# Mutating a minibinder against a CopG family regulator

The target is a CopG family transcriptional regulator from Pseudomonadota.

Target sequence: MAATTTLKLPEQLKTRIAPLAEAAGKSPHAWMIEALEERVEQSEAYTAFVAEALEAEQEMLRTGEAYAMEDVHQYLLDKLDGKPVKRPKPIKI

Starting binder sequence: MKFFKSPEIFANFLLVVFEKGGDNLKKPLPIFKELYEALKEKGSMTPEQAEVLKDLIKKLEKLL

Here is the predicted structure of the unmutated complex.
């Protein structure tokens, strides 16, 4: 059974949504539903990555090894440039 | 978020987010943006963290 929810949108927001939905070949309703779904998925992904970061912290405490911020920063920049780079080596902490 | 106080934990988070995205560059970008805003709102972001996040976000936006 589909639930009904009524939203009062600011007029300026309605006006901004209309051309975006048309450009995407969608009704404003469909465009808005898709936008909400994307926001929900992004929030869930962020929460999952935070949980993985906490697990990584526990592994770091167990092994005494971690990655230097400078090494990771440069690695990611190089990788985004398409360079063939190796994952940085951990350091003892 | 308190667990980002350590530069090592912050670095590990960036690495994990990027590597879990695989070939899909669309996945890391919104996560880095959300992290940037969360750290900025709480006033807990070091200048070094801000520079790293800005660099990565800018580069990802250029590729997309």
């Amino acid at each position: 059974m589909a639930a009904t929810t009524t939203l009062k949108l600011p007029e300026q927001l309605k006006t901004r949504i209309a051309p975006l939905a048309e450009a995407a070949g969608k009704s404003p309703h469909a465009w808005m539903i898709e936008a909400l779904e994307e926001r929900v998925e992004q929030s869930e992904a962020y929460t999952a990555f935070v949980a993985e970061a906490l697990e990584a912290e526990q592994e770091m405490l167990r092994t005494g090894e971690a990655y230097a911020m400078e090494d990771v920063h440069q690695y990611l920049l190089d990788k985004l440039d398409g360079k063939p780079v190796k994952r940085p080596k951990p350091i003892k902490i | 978020m308190k667990f980002f106080k350590s530069p090592e934990i912050f670095a590990n988070f960036l690495l994990v987010v990027f590597e879990k995205g695989g070939d899909n560059l669309k996945k890391p970008l919104p996560i880095f943006k959300e992290l940037y805003e969360a750290l900025k709102e709480k006033g807990s972001m070091t200048p070094e963290q801000a520079e790293v996040l800005k660099d990565l976000i800018k580069k990802l936006e250029k590729l997309l």

All structures and binding effects described here are computed predictions, not measurements.

## 1. Glu8→Asp and Glu19→Gln

In the starting design, our first lead, binder Glu8 rests against target Ala66, and binder Glu19 forms a salt bridge with target Arg87. If Glu8→Asp and Glu19→Gln are made, binding is predicted to be far poorer.

The variant cannot be placed reliably on the target, so its contacts are unknown. Losing the charge that pairs with Arg87 is a plausible cost, although the shorter aspartate may contribute.

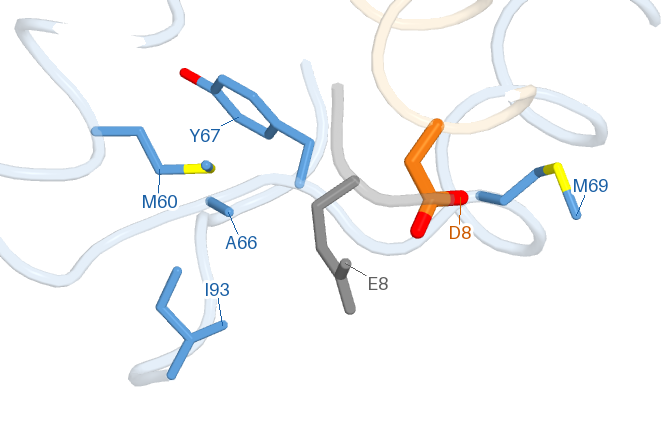
Glu8→Asp overlaid on the lead's pose, with the old side chain gray, the new one orange, and target Met60, Ala66, Tyr67 and Met69 blue. Here and below, any dashes link polar atoms that lie close in one sampled model; the text follows the consensus of the predictions, so the two can differ.

## 2. Val16→His and Glu19→Gln

This variant pairs Glu19→Gln with Val16→His, replacing a valine in the binder's first helix that touches target Glu52. Carrying both, the binder is predicted to interact far more weakly than the current lead.

No dependable pose emerges. Suspicion falls on Glu19→Gln, shared with the previous variant, but it is never tested alone.

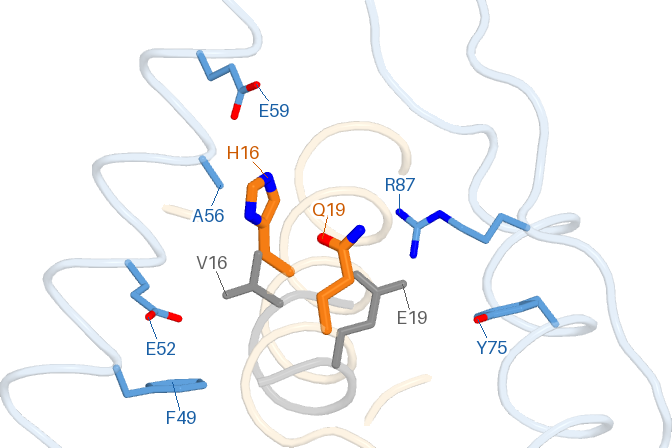
Val16→His and Glu19→Gln, with target Glu52, Glu59, Tyr75 and Arg87.

## 3. Leu15→Lys and Lys59→Leu

Binder Leu15 nestles against target Tyr67 and Tyr75. Binder Lys59, in the third helix, lies along target Leu77 and Leu80 and pairs with Asp81. Introduced together, Leu15→Lys and Lys59→Leu give a severely compromised predicted affinity.

The bound arrangement is uncertain. One mutation puts a charge into an aromatic patch and the other removes a salt bridge, so either could be responsible.

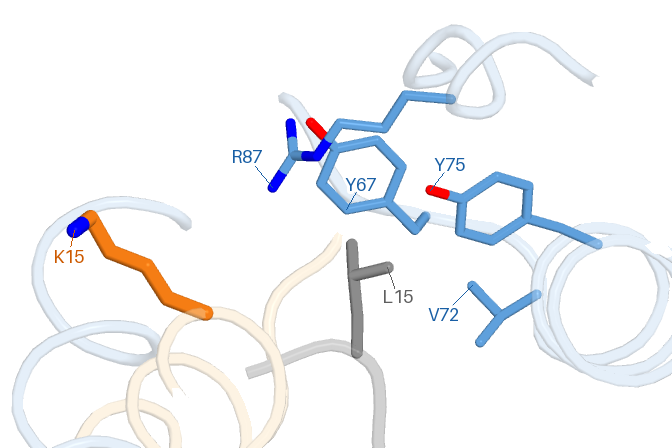
Leu15→Lys overlaid on the lead's pose, with target Tyr67, Val72, Tyr75 and Arg87.

## 4. Pro30→Lys and Ile31→Tyr

In the binder's second helix, Pro30 touches target Gln42 and makes a backbone hydrogen bond to it, while Ile31 contacts target Ala45, Tyr46 and Phe49. Pro30→Lys with Ile31→Tyr is predicted to be roughly neutral for binding, and the current lead stays.

The lysine only grazes target Glu41 and Ala45, and the tyrosine meets target Ala48. Gains elsewhere, including a hydrogen bond from binder Asn12 to the backbone of target Ala56, may offset the lost contacts.

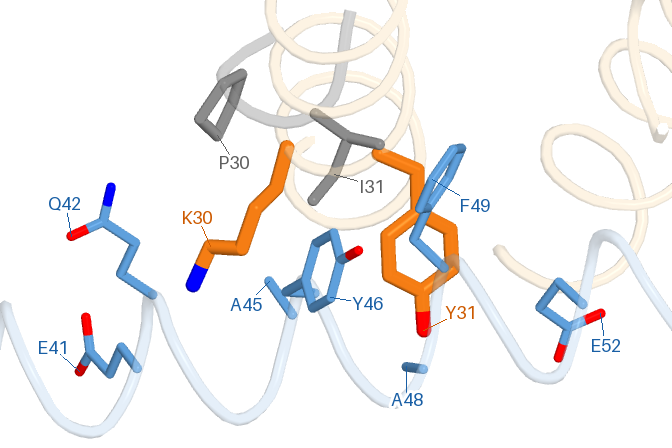
Pro30→Lys and Ile31→Tyr, with target Glu41, Gln42, Ala45, Tyr46, Ala48 and Phe49.

## 5. Ile9→Arg

Binder Ile9, in the first helix, sits against target Glu57 and Met60. For Ile9→Arg, predicted affinity is essentially unaltered, and the mutation is not kept.

The arginine forms a salt bridge with target Glu57 and touches Leu61, but binder Lys20 and Glu34 lose their own salt bridges. The new charge pair appears to be a trade with no net gain.

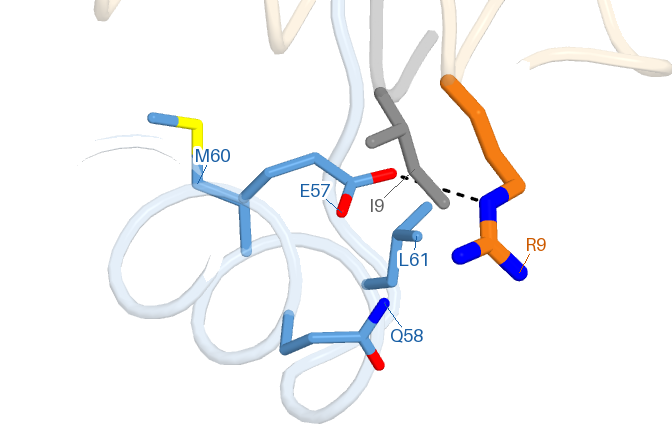
Ile9→Arg, with target Glu57, Gln58, Met60 and Leu61.

## 6. Phe10→Lys and Lys20→Phe

Binder Phe10 contacts target Met69, while binder Lys20 touches target Phe49 and pairs with Glu52. If Phe10→Lys and Lys20→Phe are made, binding is expected to be much poorer.

There is no trustworthy pose to inspect. The swap preserves overall composition, but probably mismatches the local chemistry by putting a charge beside methionine and leaving a glutamate without its partner.

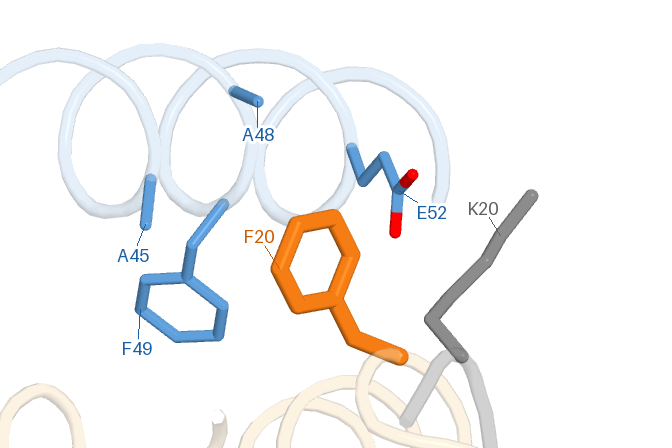
Lys20→Phe, with target Ala45, Ala48, Phe49 and Glu52.

## 7. Val16→Trp and Val17→Leu

Binder Val16 and Val17 touch target Glu52 and Phe49, respectively. Carrying Val16→Trp and Val17→Leu, the binder forms a weaker modelled interaction than the current lead.

The new contacts cannot be assigned. Both side chains grow, so crowding is possible, and a large aromatic ring may be a poor match for the target glutamates near binder position 16.

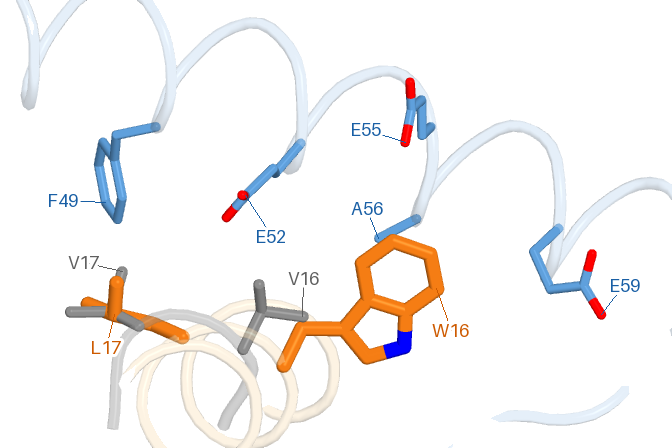
Val16→Trp and Val17→Leu, with target Phe49, Glu52, Glu55, Ala56 and Glu59.

## 8. Glu34→Ile

From the second helix, binder Glu34 makes a salt bridge with target Arg39, a hydrogen bond to Gln42 and a contact with Tyr46. Introduced into the binder, Glu34→Ile leaves predicted affinity about the same, so the starting design remains the current lead.

The isoleucine settles against target Ala45, Tyr46 and Phe49. Hydrophobic packing seems to compensate for the polar bonds it replaces.

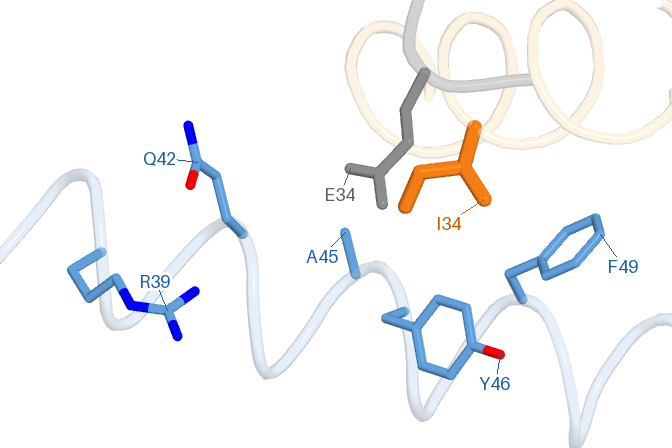
Glu34→Ile, with target Arg39, Gln42, Ala45, Tyr46 and Phe49.

## 9. Val16→Arg and Pro30→Asp

Binder Val16 touches target Glu52, and binder Pro30 contacts target Gln42. Val16→Arg with Pro30→Asp is predicted to be highly beneficial for binding, and this variant becomes the current lead.

The arginine forms salt bridges with target Glu52 and Glu59 while lying along Glu55 and Ala56. The aspartate gives up the Gln42 contact and sits near target Glu41, a like charge. A long, positive side chain spanning an acidic patch is the likelier source of the gain, although neither mutation is tested alone.

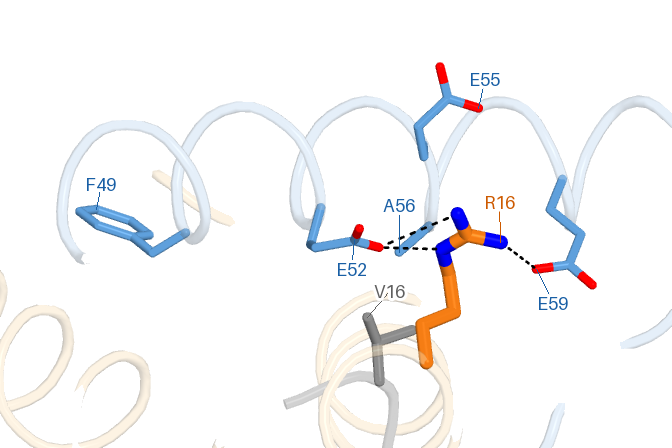
Val16→Arg, with target Phe49, Glu52, Glu55, Ala56 and Glu59.

## 10. Asn12→Glu and Arg16→Lys

In the current lead, binder Asn12 hydrogen-bonds to the backbone of target Ala56, and binder Arg16 bridges target Glu52 and Glu59. For Asn12→Glu with Arg16→Lys, predicted affinity is heavily compromised.

Both new residues still touch target Ala56, but the hydrogen bond and both salt bridges disappear. Lysine keeps the charge yet lacks arginine's broad guanidinium group, which may be needed to span the two glutamates. Binder Glu12 also adds negative charge near an already acidic surface.

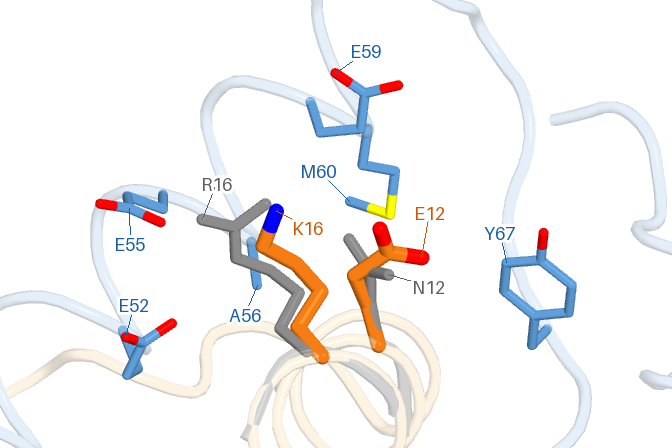
Asn12→Glu and Arg16→Lys, with target Glu52, Glu55, Ala56, Glu59 and Tyr67.

## 11. Phe13→His and Asp30→Gln

Binder Phe13 lies against target Phe49, Glu52 and Ala53, and binder Asp30 is close to target Glu41. If Phe13→His and Asp30→Gln are made, binding is predicted to be far poorer.

The histidine keeps the same neighbours and adds a hydrogen bond to the backbone of target Phe49. The glutamine touches target Ala45 and removes the like-charge pairing. These contacts do not explain the drop, though the site may prefer phenylalanine's larger, less polar ring.

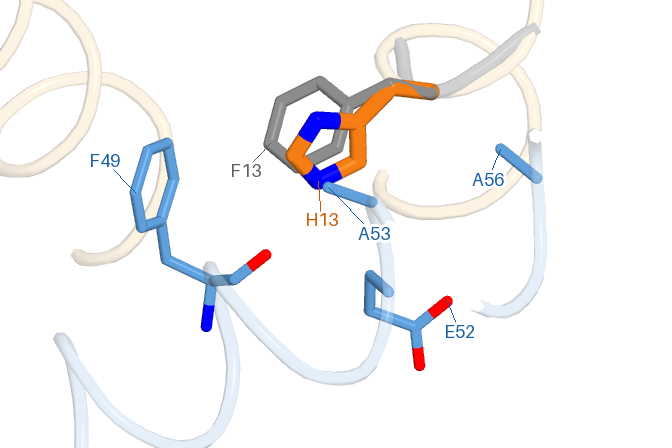
Phe13→His, with target Phe49, Glu52, Ala53 and Ala56.

## 12. Leu39→Glu and Gln49→Tyr

Neither Leu39 in the binder's second helix nor Gln49 in its third contacts the target consistently. Carrying Leu39→Glu and Gln49→Tyr, the binder forms a stronger predicted interaction than the current lead, and both mutations are carried forward.

The tyrosine reaches target Met69, while the glutamate has no lasting partner on the target. Binder Pro7 also regains contact with Met69, and binder Asn12 hydrogen-bonds to target Glu59. Fuller packing around the methionine may explain the gain, but the two mutations' effects cannot be separated.

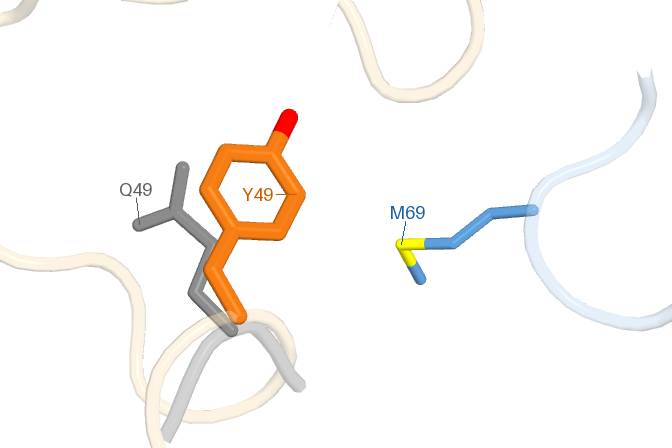
Gln49→Tyr, with target Met69.

## 13. Phe10→Met and Val52→Ser

Binder Phe10 touches target Met69, and binder Val52, in the third helix, touches target His73. Introduced together, Phe10→Met and Val52→Ser give a lower predicted affinity.

Both replacements keep those partners, but among other shifts, binder Pro7 loses target Met69 and binder Leu14 loses target Val72. A flexible methionine and a small, polar serine may support this hydrophobic region less well.

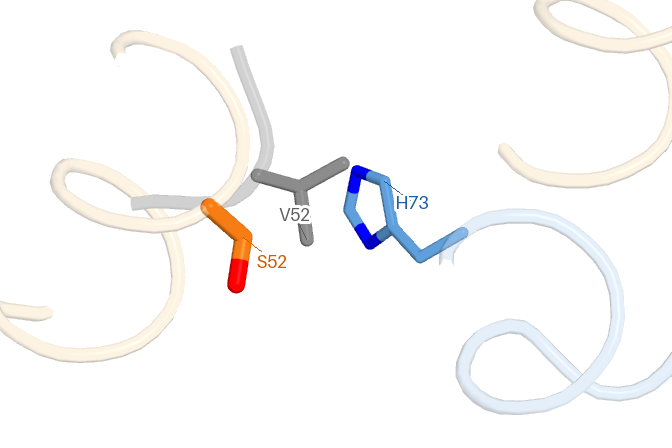
Val52→Ser, with target His73.

## 14. Leu35→Ala

Binder Leu35, in the second helix, rests against target Phe49. Relative to the current lead, Leu35→Ala is predicted to benefit binding, and it is kept.

The alanine still touches Phe49, and binder Ala38 now reaches that ring too, while binder Glu34 loses its packing against target Gln42. This lone mutation earns the credit, perhaps because a smaller side chain lets the helix settle closer to the ring.

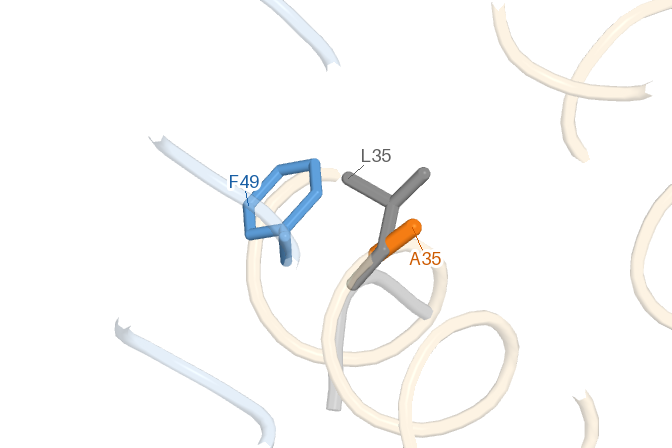
Leu35→Ala, with target Phe49.

## 15. Phe4→Asn and Leu56→Gln

Phe4, in the binder's N-terminal loop, contacts target Phe49 and Ala53. Binder Leu56, in the third helix, meets target Leu76 and Leu77. For Phe4→Asn with Leu56→Gln, computed affinity is sharply reduced.

The variant has no reliable placement. Both mutations offer polar amides to hydrophobic surfaces, which probably sacrifices favorable burial at one or both sites.

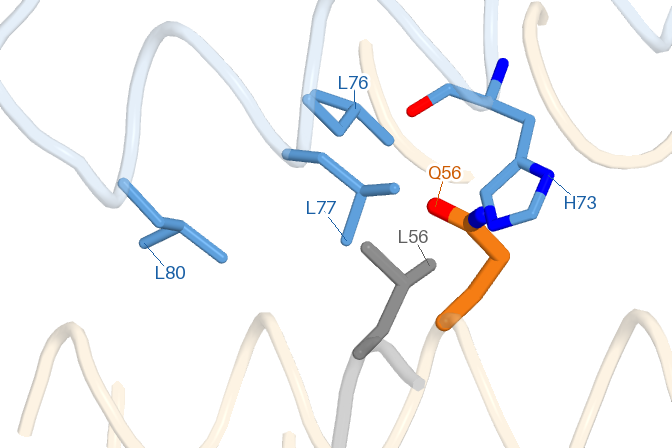
Leu56→Gln overlaid on the lead's pose, with target His73, Leu76, Leu77 and Leu80.

## 16. Arg16→His and Val52→His

Binder Arg16 pairs with target Glu52 and Glu59, and binder Val52 sits against target His73. If Arg16→His and Val52→His are made, binding is expected to be much poorer.

The pose is too uncertain to give contacts. Histidine is shorter than arginine and mostly neutral, so it is unlikely to sustain both salt bridges. At binder position 52, its ring may crowd the target.

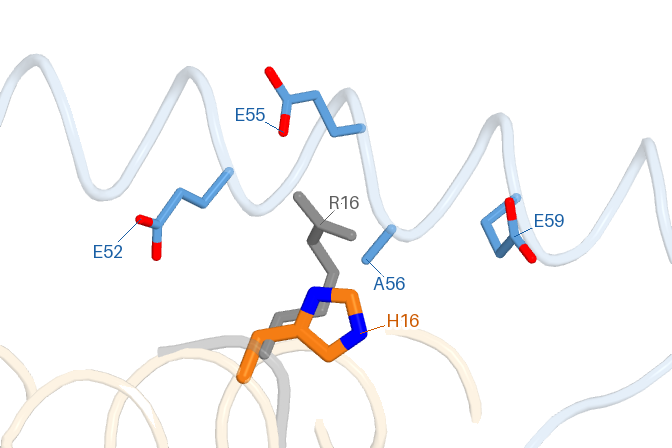
Arg16→His, with target Glu52, Glu55, Ala56 and Glu59.

## What the target wants from a binder

The best design is variant 14, which carries Val16→Arg, Pro30→Asp, Leu35→Ala, Leu39→Glu and Gln49→Tyr. Its interface is modelled with confidence, and it is predicted to bind far better than the starting design.

Final sequence: MKFFKSPEIFANFLLRVFEKGGDNLKKPLDIFKEAYEAEKEKGSMTPEYAEVLKDLIKKLEKLL

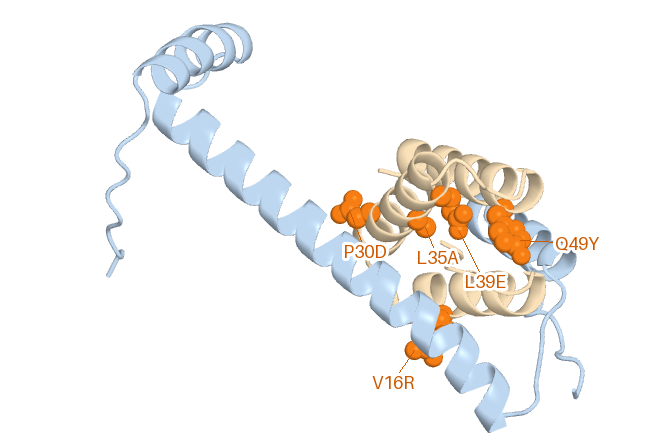
The final complex, with the target pale blue, the binder pale orange and side chains that differ from the start as orange spheres.

The predictions favor arginine at binder position 16, where it spans target Glu52 and Glu59. Variants with lysine, histidine or tryptophan there all fare worse, though each carries a second mutation. The favored design also keeps the hydrogen bonds of binder Asn12, and the salt bridges from binder Glu19 and Lys59 to target Arg87 and Asp81.

Elsewhere, the predictions favor hydrophobic side chains of fitting size. Target Phe49 is met by the rings of binder Phe4 and Phe13, with a small alanine at binder position 35. Target Met69 is covered by binder Phe10 and Tyr49, while binder Leu15, Val52 and Leu56 line the target helix from Val72 to Leu77. Binder positions 9, 30, 31 and 34 appear more tolerant of change.

The predictions argue against putting polar or charged residues at those hydrophobic contacts, or adding negative charge at binder position 12. They also show that a new salt bridge or hydrogen bond need not improve a design, so each should be weighed against what the mutation gives up.